Reading a minibinder against an AidA/PixA family protein, one substitution at a time

The target is an AidA/PixA family protein from Burkholderia, and the sequence used here may be only one domain of it. The binder is a minibinder of 66 residues, built from three helices joined by loops. Each variant below was made from the best design so far, called the reference, and replaced it only if it was predicted to bind better. Every structure and every verdict here is computed, a forecast of interface quality with no experiment behind it.

The target sequence: MATIDTEIVFDVSAILRTYIDNHTPPALSSAERPIPVWHQDIYMVAPSIYLQDRDSQATADLNIRAAIGDQIRWAGITFSSDIKYCAVIYDIFLTDKSKNKWVTSKPTPKVATPEIPVPDVNPKVVVGGVPIIDPLKFTPRKAYEYYLSCDVLDSGTEYYSIKFYITRQVFEGRLEVVGYFQWDPVITVN

The starting binder: SDDEDEKPFKRLWDAFVKEFKRVRDEDNDEDKQLFIPFKLLRVLRVVFGEEGAPRQFEKFLDEVRR

Predicted starting complex, target first:
Amino acid sequence: MATIDTEIVFDVSAILRTYIDNHTPPALSSAERPIPVWHQDIYMVAPSIYLQDRDSQATADLNIRAAIGDQIRWAGITFSSDIKYCAVIYDIFLTDKSKNKWVTSKPTPKVATPEIPVPDVNPKVVVGGVPIIDPLKFTPRKAYEYYLSCDVLDSGTEYYSIKFYITRQVFEGRLEVVGYFQWDPVITVN
Amino acid sequence: SDDEDEKPFKRLWDAFVKEFKRVRDEDNDEDKQLFIPFKLLRVLRVVFGEEGAPRQFEKFLDEVRR
């Protein structure tokens, strides 16, 4: 029995640029009516041993291979260096393609405060425009980790939707939701 | 093996390289310059595990130094 950790990388700049260019501002979306995102703007990764199709790695349609008794967790980060943008997954739901067959429990939000390894670095020590970073030298730091998790209960294929919103920091201590979005990946249980 | 995992990952890898170079060349913000490597390292640990991620990360640093 394994815990399958997936990470989702959201290219927020690409997502938001699409709606500016198409004159459909993200502010017209809501939690109840999220806007579909282009799959090229989403990268889903997991350890390759948990992929049904290794070519799905780093795509929006990551094909997770799980077994009964496994746990699956979804967490996301933004691609942009602009720390004022965050992406938050707020729902994972079974689509009609699954013919009403759940093979997992309903994914639910979880919070944990693990210690994670943060590399030791002096940002002012730079060689050729690149900071000196040794990933083998780190300081443990407590992190606040938000994710959705479910248990794998049965075999089959599950088609699901992932819904998320994007926030922007307006000023210190104030975040605004700039839009609500969704897309539909797949899980295969053997 | 790392070779089998590198090919599907390349699109995301190239995106990280491009964004790092953009920030380094256009923004010159020391804090922003660290966010991209740290986010990539988190992703590399997922895909390549604890043993494989440092090797991939050194390849990234070598590539962006040029």

The site on the target is mostly strand surface with loops around it. At its center lies a greasy patch that includes V9, Y43, V45 and F79, with A58 on a neighboring loop. To one side, P117, P119 and the loop running from V130 to P135 offer more nonpolar surface along with exposed backbone. Charge is scattered around these patches: E7, D11, D55 and E145 are acidic, and R54 is basic. In the starting model, the binder's helix 1 covers the central patch, helix 2 runs from there toward the prolines, and helix 3 leans on I133 and P135.

The first variant carried A15->V/V23->A, both on helix 1. It would seem that this pair leaves affinity for the target lower. A15 had packed on the target's F79, and V15 still did. V23 had only grazed S81, and A23 lost even that. Elsewhere, L34 let go of P131 and K39 lost its hydrogen bonds to T78 and to the backbone of S80. The two substitutions were made together, so the predicted loss can't be assigned to either.

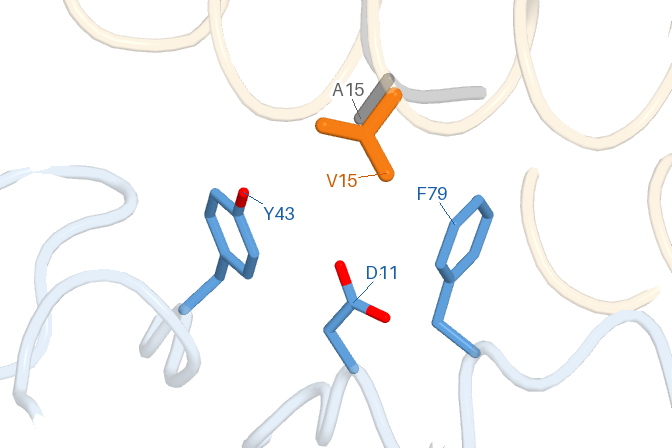
Close-up of A15->V, with the old side chain in gray, the new one in orange and the target's D11, Y43 and F79 in blue. Each close-up shows one of several predicted models, with close polar atoms joined by dashes; the discussion ignores those that don't recur across predictions.

Next came L12->F, in the middle of helix 1's contact face. The predicted outcome for engagement of the target was a loss. L12 had packed on the target's V9, Y43 and A58; F12 kept V9 and Y43 but not A58. A new hydrogen bond from R22 to S81 did not make up for it. Phenylalanine is just as greasy as leucine but bulkier, so the likeliest problem is fit.

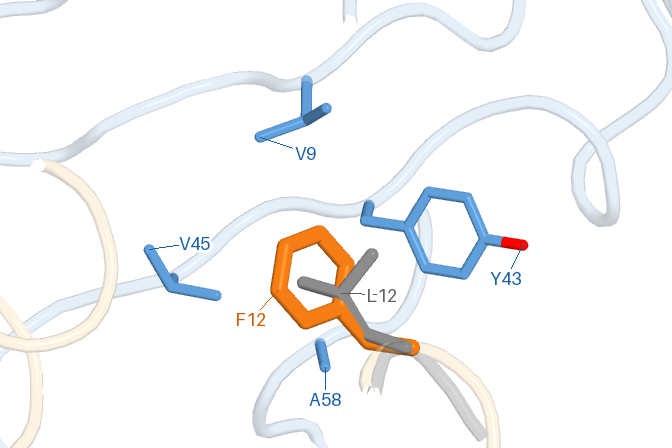
Close-up of L12->F beside the target's V9, Y43, V45 and A58.

The next variant changed D5->T, in the loop ahead of helix 1. Against the reference, it likely ties on binding. D5 had a hydrogen bond to the target's S48 and a salt bridge with R54, and T5 held neither. Losing a charge pair at no predicted cost suggests that this contact contributed little, perhaps because E4 next door also pairs with R54.

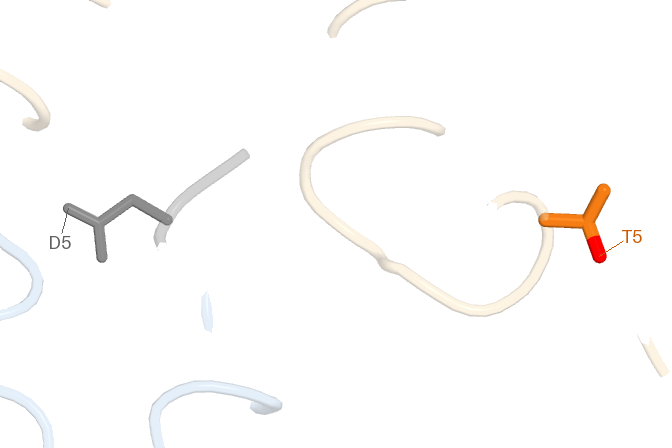
Close-up of D5->T, with the old binder laid onto the new pose and no target residue close enough to be drawn.

L12->P/L34->Q touched helix 1 and helix 2 at once. It would seem that the pair leaves affinity for the target lower. P12 kept Y43 and A58 but lost V9. Q34 gave up L34's packing on V121, P123 and P131 for contact with V130 and a hydrogen bond to the backbone of P131. Proline fits poorly inside a helix, which may have hurt, but the pair doesn't show how much each change cost.

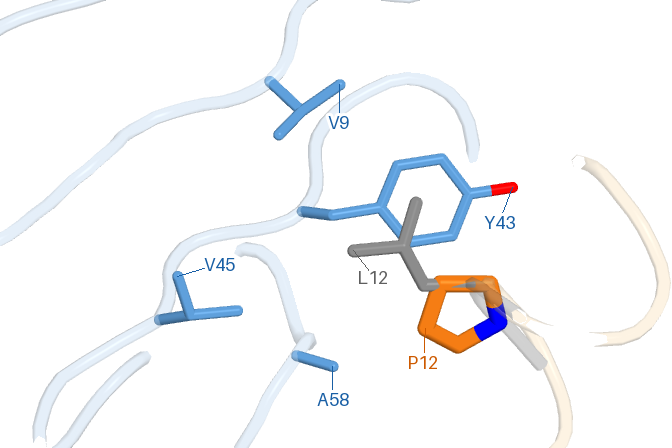
Close-up of L12->P beside the target's V9, Y43, V45 and A58.

E30->K/F57->Y paired a charge reversal on helix 2 with a small change on helix 3. The predicted outcome for engagement of the target was no change. E30 had only skimmed P123 and K124, and K30 made no lasting contact. Y57 packed on I133 and P135 just as F57 had. Tyrosine keeps the aromatic ring, which probably explains why that contact survived.

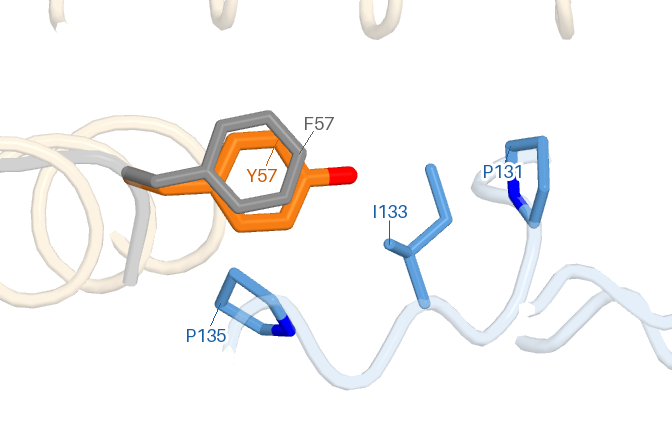
Close-up of F57->Y beside the target's P131, I133 and P135.

The next variant was E4->M, back in the leading loop. Against the reference, it likely ties on binding. E4's salt bridge with the target's R54 disappeared, and M4 found no partner. P8 moved from D55 to A58 and T59, while F38 and L41 lost their packing on I133 and P135. As with D5, removing a charge that faced R54 carried no predicted penalty, and D5 was still there to pair with it.

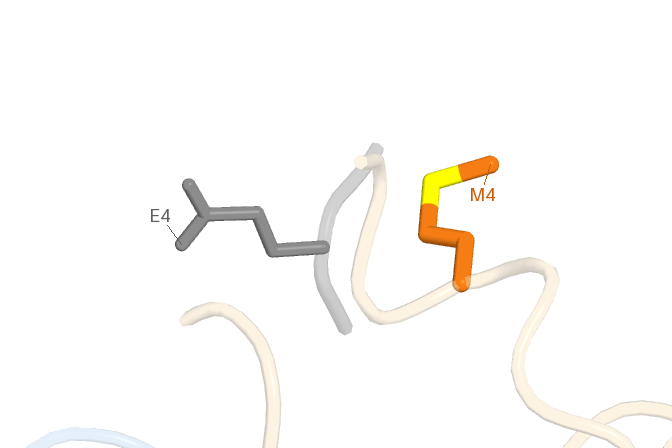
Close-up of E4->M, with the old binder laid onto the new pose and no target residue close enough to be drawn.

F9->V trimmed an aromatic side chain near the start of helix 1. It would seem that this leaves affinity for the target where it was. F9 had touched the target's V45 and A58 only lightly, and V9 on the binder packed on Q57 instead. Nearby, P8 settled on A58 and T59, and L12 added contact with F79. With so little resting on F9, a smaller nonpolar side chain was apparently enough.

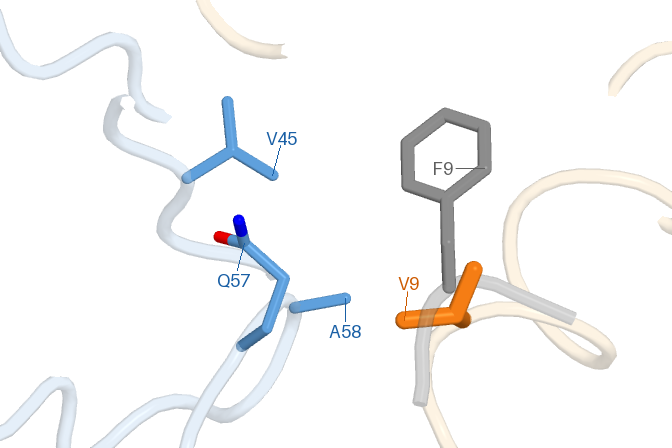
Close-up of F9->V beside the target's V45, Q57 and A58.

V23->N put a polar side chain near the far end of helix 1. The predicted outcome for engagement of the target was no change. V23 had just grazed S81, and N23 packed on it more firmly. I36 picked up F79, while P37, L41 and V64 lost packing on I133, P135 and V130. A polar residue beside a serine is a reasonable match, but the contacts shifted both ways and the prediction did not move.

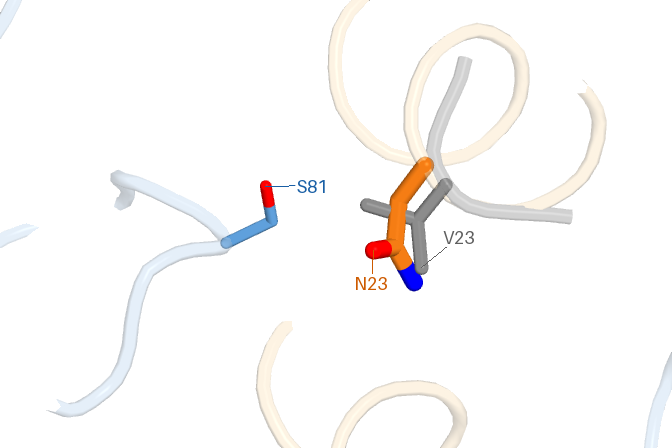
Close-up of V23->N beside the target's S81.

R45->M swapped a charged residue on helix 2 for a nonpolar one of similar length. Against the reference, it likely loses on binding. R45 had packed on the target's P117 and hydrogen-bonded to its backbone; M45 held no steady contact. P37, F38 and L41 also lost packing on I133, P119 and P135. Methionine's side chain cannot make the hydrogen bond that arginine made, and that is the likeliest reason for the drop.

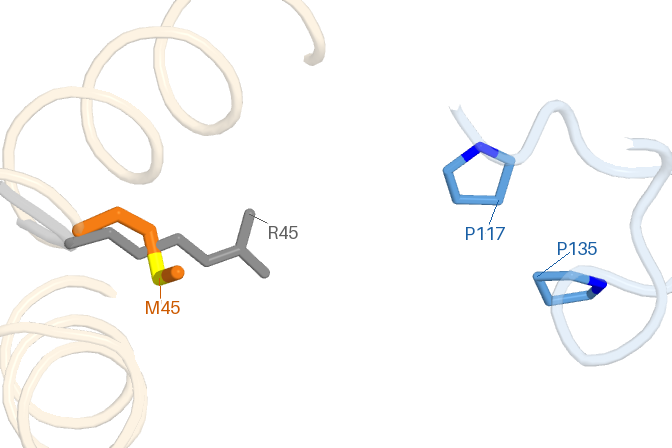
Close-up of R45->M beside the target's P117 and P135.

L12->K/F16->R placed two positive charges on helix 1, where L12 had covered V9, Y43 and A58 and F16 had packed on F79. It would seem that the pair leaves affinity for the target far lower. The model did not settle on a reliable arrangement, so there are no new contacts to interpret. Burying charge against a greasy patch is costly, which would fit so large a predicted loss, though the two changes can't be separated.

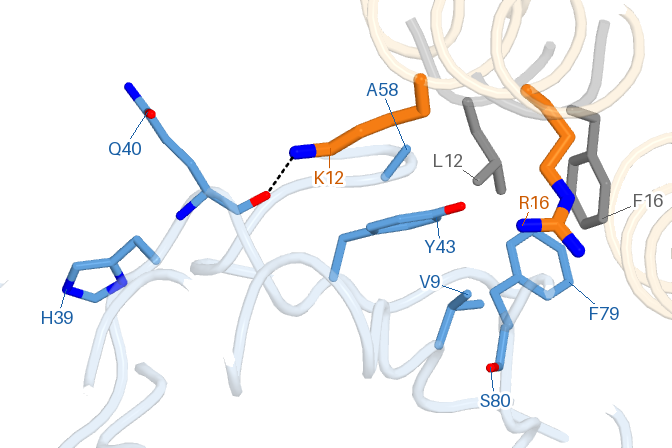
Close-up of L12->K/F16->R beside the target's V9, H39, Q40, Y43, A58, F79 and S80.

P8->G/E19->A trimmed both ends of helix 1's contact face. The predicted outcome for engagement of the target was no change. G8 kept only light contact with Y43, Q57 and A58, where P8 had packed on D55 and Q57. A19 stayed on F79 but lost E19's hydrogen bond to S81. F16 reached the target's V9 and V23 packed on S81, which may have offset those losses.

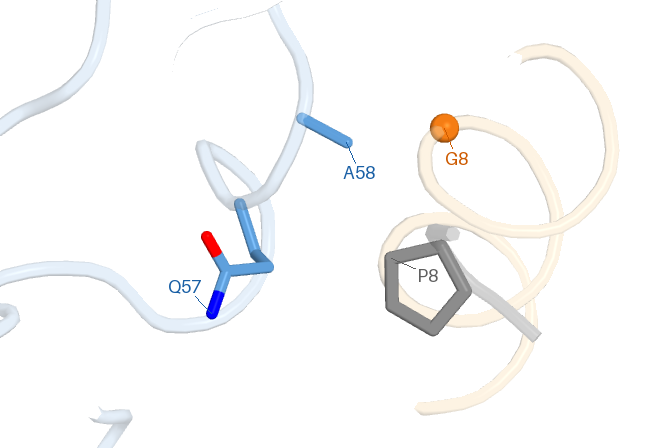
Close-up of P8->G, with the old binder laid onto the new pose, beside the target's Q57 and A58.

E58->D shortened an acidic side chain on helix 3. Against the reference, it likely ties on binding. E58 had sat close to the target's D134, an unfavorable pairing of like charges. D58 eased away from it and brushed P135, and R65 gained a hydrogen bond to the backbone of V127. The repulsion was probably too weak for its relief to register.

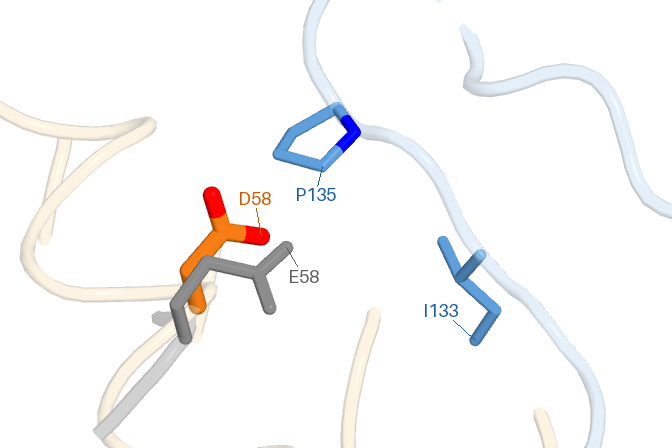
Close-up of E58->D beside the target's I133 and P135.

F35->D/P37->Q made two positions on helix 2 more polar. It would seem that the pair leaves affinity for the target higher, and this variant became the new reference. D35 still touched I83, as F35 had. P37 had only packed on I133, whereas Q37 packed on I132 and I133 and hydrogen-bonded to the backbone of P131 and I133. Glutamine can hydrogen-bond through its side chain and proline cannot, so Q37 is the more plausible source of the gain, but the two were never tested apart.

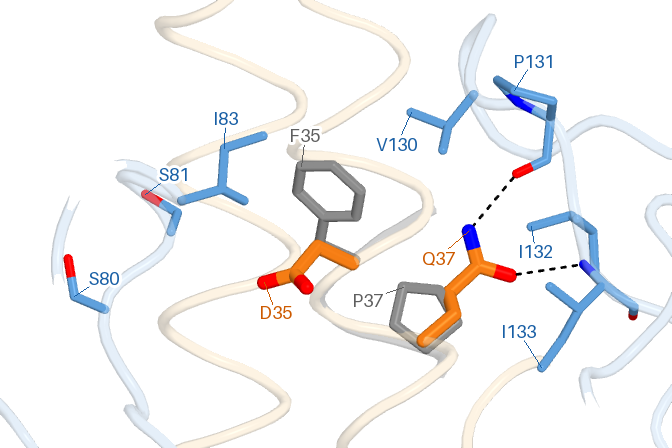
Close-up of F35->D/P37->Q beside the target's S80, S81, I83, V130, P131, I132 and I133.

E30->T/K39->H, on helix 2, was built on that new reference. The predicted outcome for engagement of the target was no change. T30 barely met P131, where E30 had packed. H39 kept K39's packing on I77 and its hydrogen bond to the backbone of T78, losing only the one to T78's side chain. E19 and R22 also lost hydrogen bonds to S81. The surviving contacts at I77 and T78 may be what held the prediction steady.

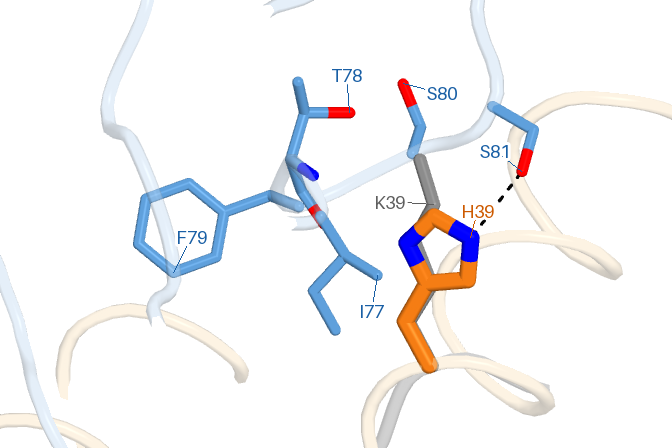
Close-up of K39->H beside the target's I77, T78, F79, S80 and S81.

L41->V shortened a nonpolar side chain on helix 2. Against the reference, it likely ties on binding. V41 packed on the target's P119, I133 and P135, exactly as L41 had. K39's hydrogen bond to T78 and P54's packing on P135 were lost, with no predicted effect. Valine is smaller but still greasy, and that seems to be enough here.

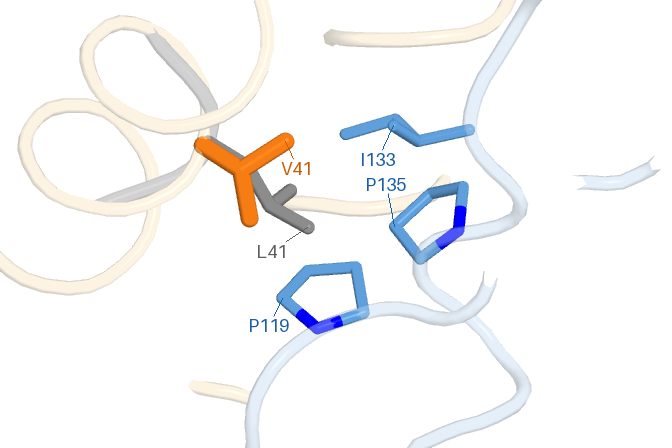
Close-up of L41->V beside the target's P119, I133 and P135.

A15->L returned to helix 1 with a larger nonpolar side chain. It would seem that this leaves affinity for the target higher, and the variant became the reference in turn. A15 had packed on F79 alone; L15 packed on D11, Y43 and F79. Some polar contacts went, including D5's hydrogen bond to S48 and R11's to the backbone of A58. The likely reason for the gain is the extra nonpolar surface buried against Y43 and F79.

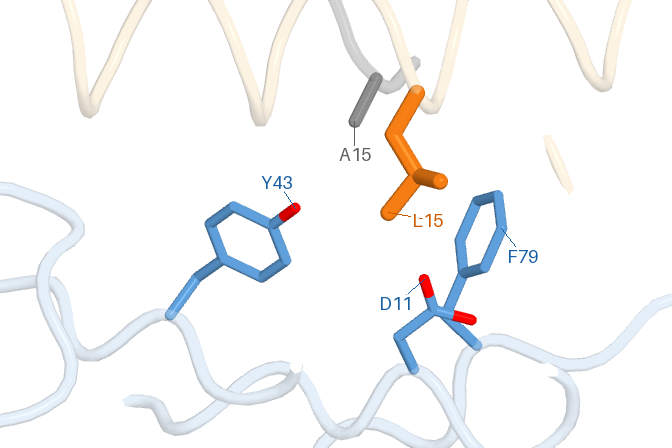
Close-up of A15->L beside the target's D11, Y43 and F79.

K32->L replaced a charged residue on helix 2 with a greasy one. The predicted outcome for engagement of the target was no change. K32 had only skimmed S81 and I83, and L32 skimmed S80 and S81 instead. Neither side chain was doing much, so there was little to win or lose.

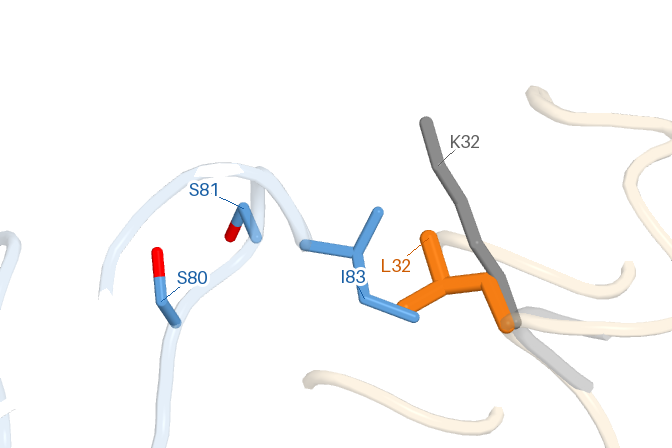
Close-up of K32->L beside the target's S80, S81 and I83.

K32->L/R66->Q repeated that substitution and added one at the binder's last residue. Against the reference, it likely ties on binding. L32 packed a little more firmly on S81 this time, while position 66 touched nothing on the target before or after. A residue with no contact would be expected to matter little.

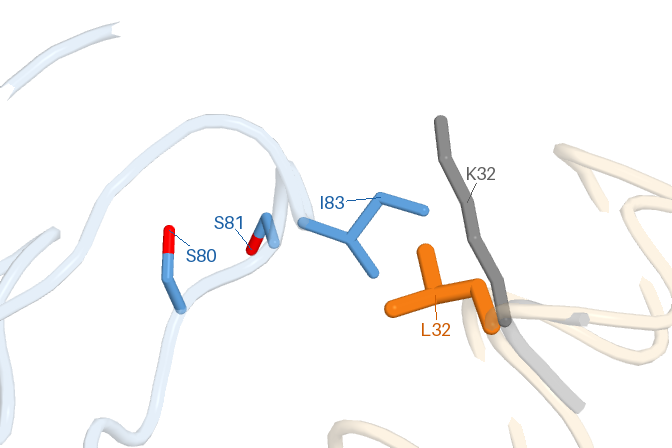
Close-up of K32->L, from the variant that also carried R66->Q, beside the target's S80, S81 and I83.

The best design overall is therefore the starting binder with A15->L, F35->D and P37->Q, and it is predicted to bind better than the start.

The final sequence: SDDEDEKPFKRLWDLFVKEFKRVRDEDNDEDKQLDIQFKLLRVLRVVFGEEGAPRQFEKFLDEVRR

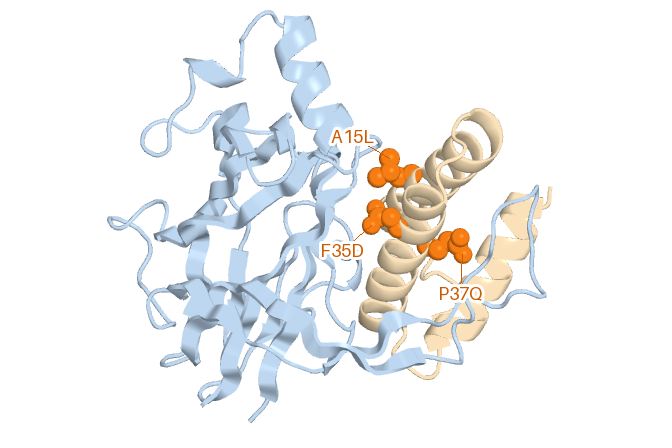
The whole final complex, with the target in pale blue, the binder in pale orange and the side chains that differ from the start shown as orange spheres.

What does this target want from a binder? The predictions favor a greasy helix 1 over the patch formed by V9, Y43, A58 and F79. Position 12 suits leucine: phenylalanine alone was predicted to be worse, and proline and lysine also fared badly, though each came with a second change. Position 15 suits leucine, which reaches Y43 as well as F79; valine there did not help, but it was tested only alongside V23->A. Positive charge on this face is the clearest thing to avoid.

Along helix 2, the predictions favor side chains that hydrogen-bond to the target's exposed backbone. Arginine at 45 does so at P117, and losing it was costly. Glutamine at 37 does so at P131 and I133, with the caveat that it arrived together with F35->D. Between them, position 41 needs only a nonpolar side chain, and valine served as well as leucine.

Other positions look forgiving. Losing either acidic residue facing R54, at 4 or 5, carried no predicted cost, though the two were never removed together. Changes at 9, 23 on its own, 32 and 58 made no predicted difference either. On these predictions, effort is better spent on filling the central patch and meeting the exposed backbone than on adding charge at the rim.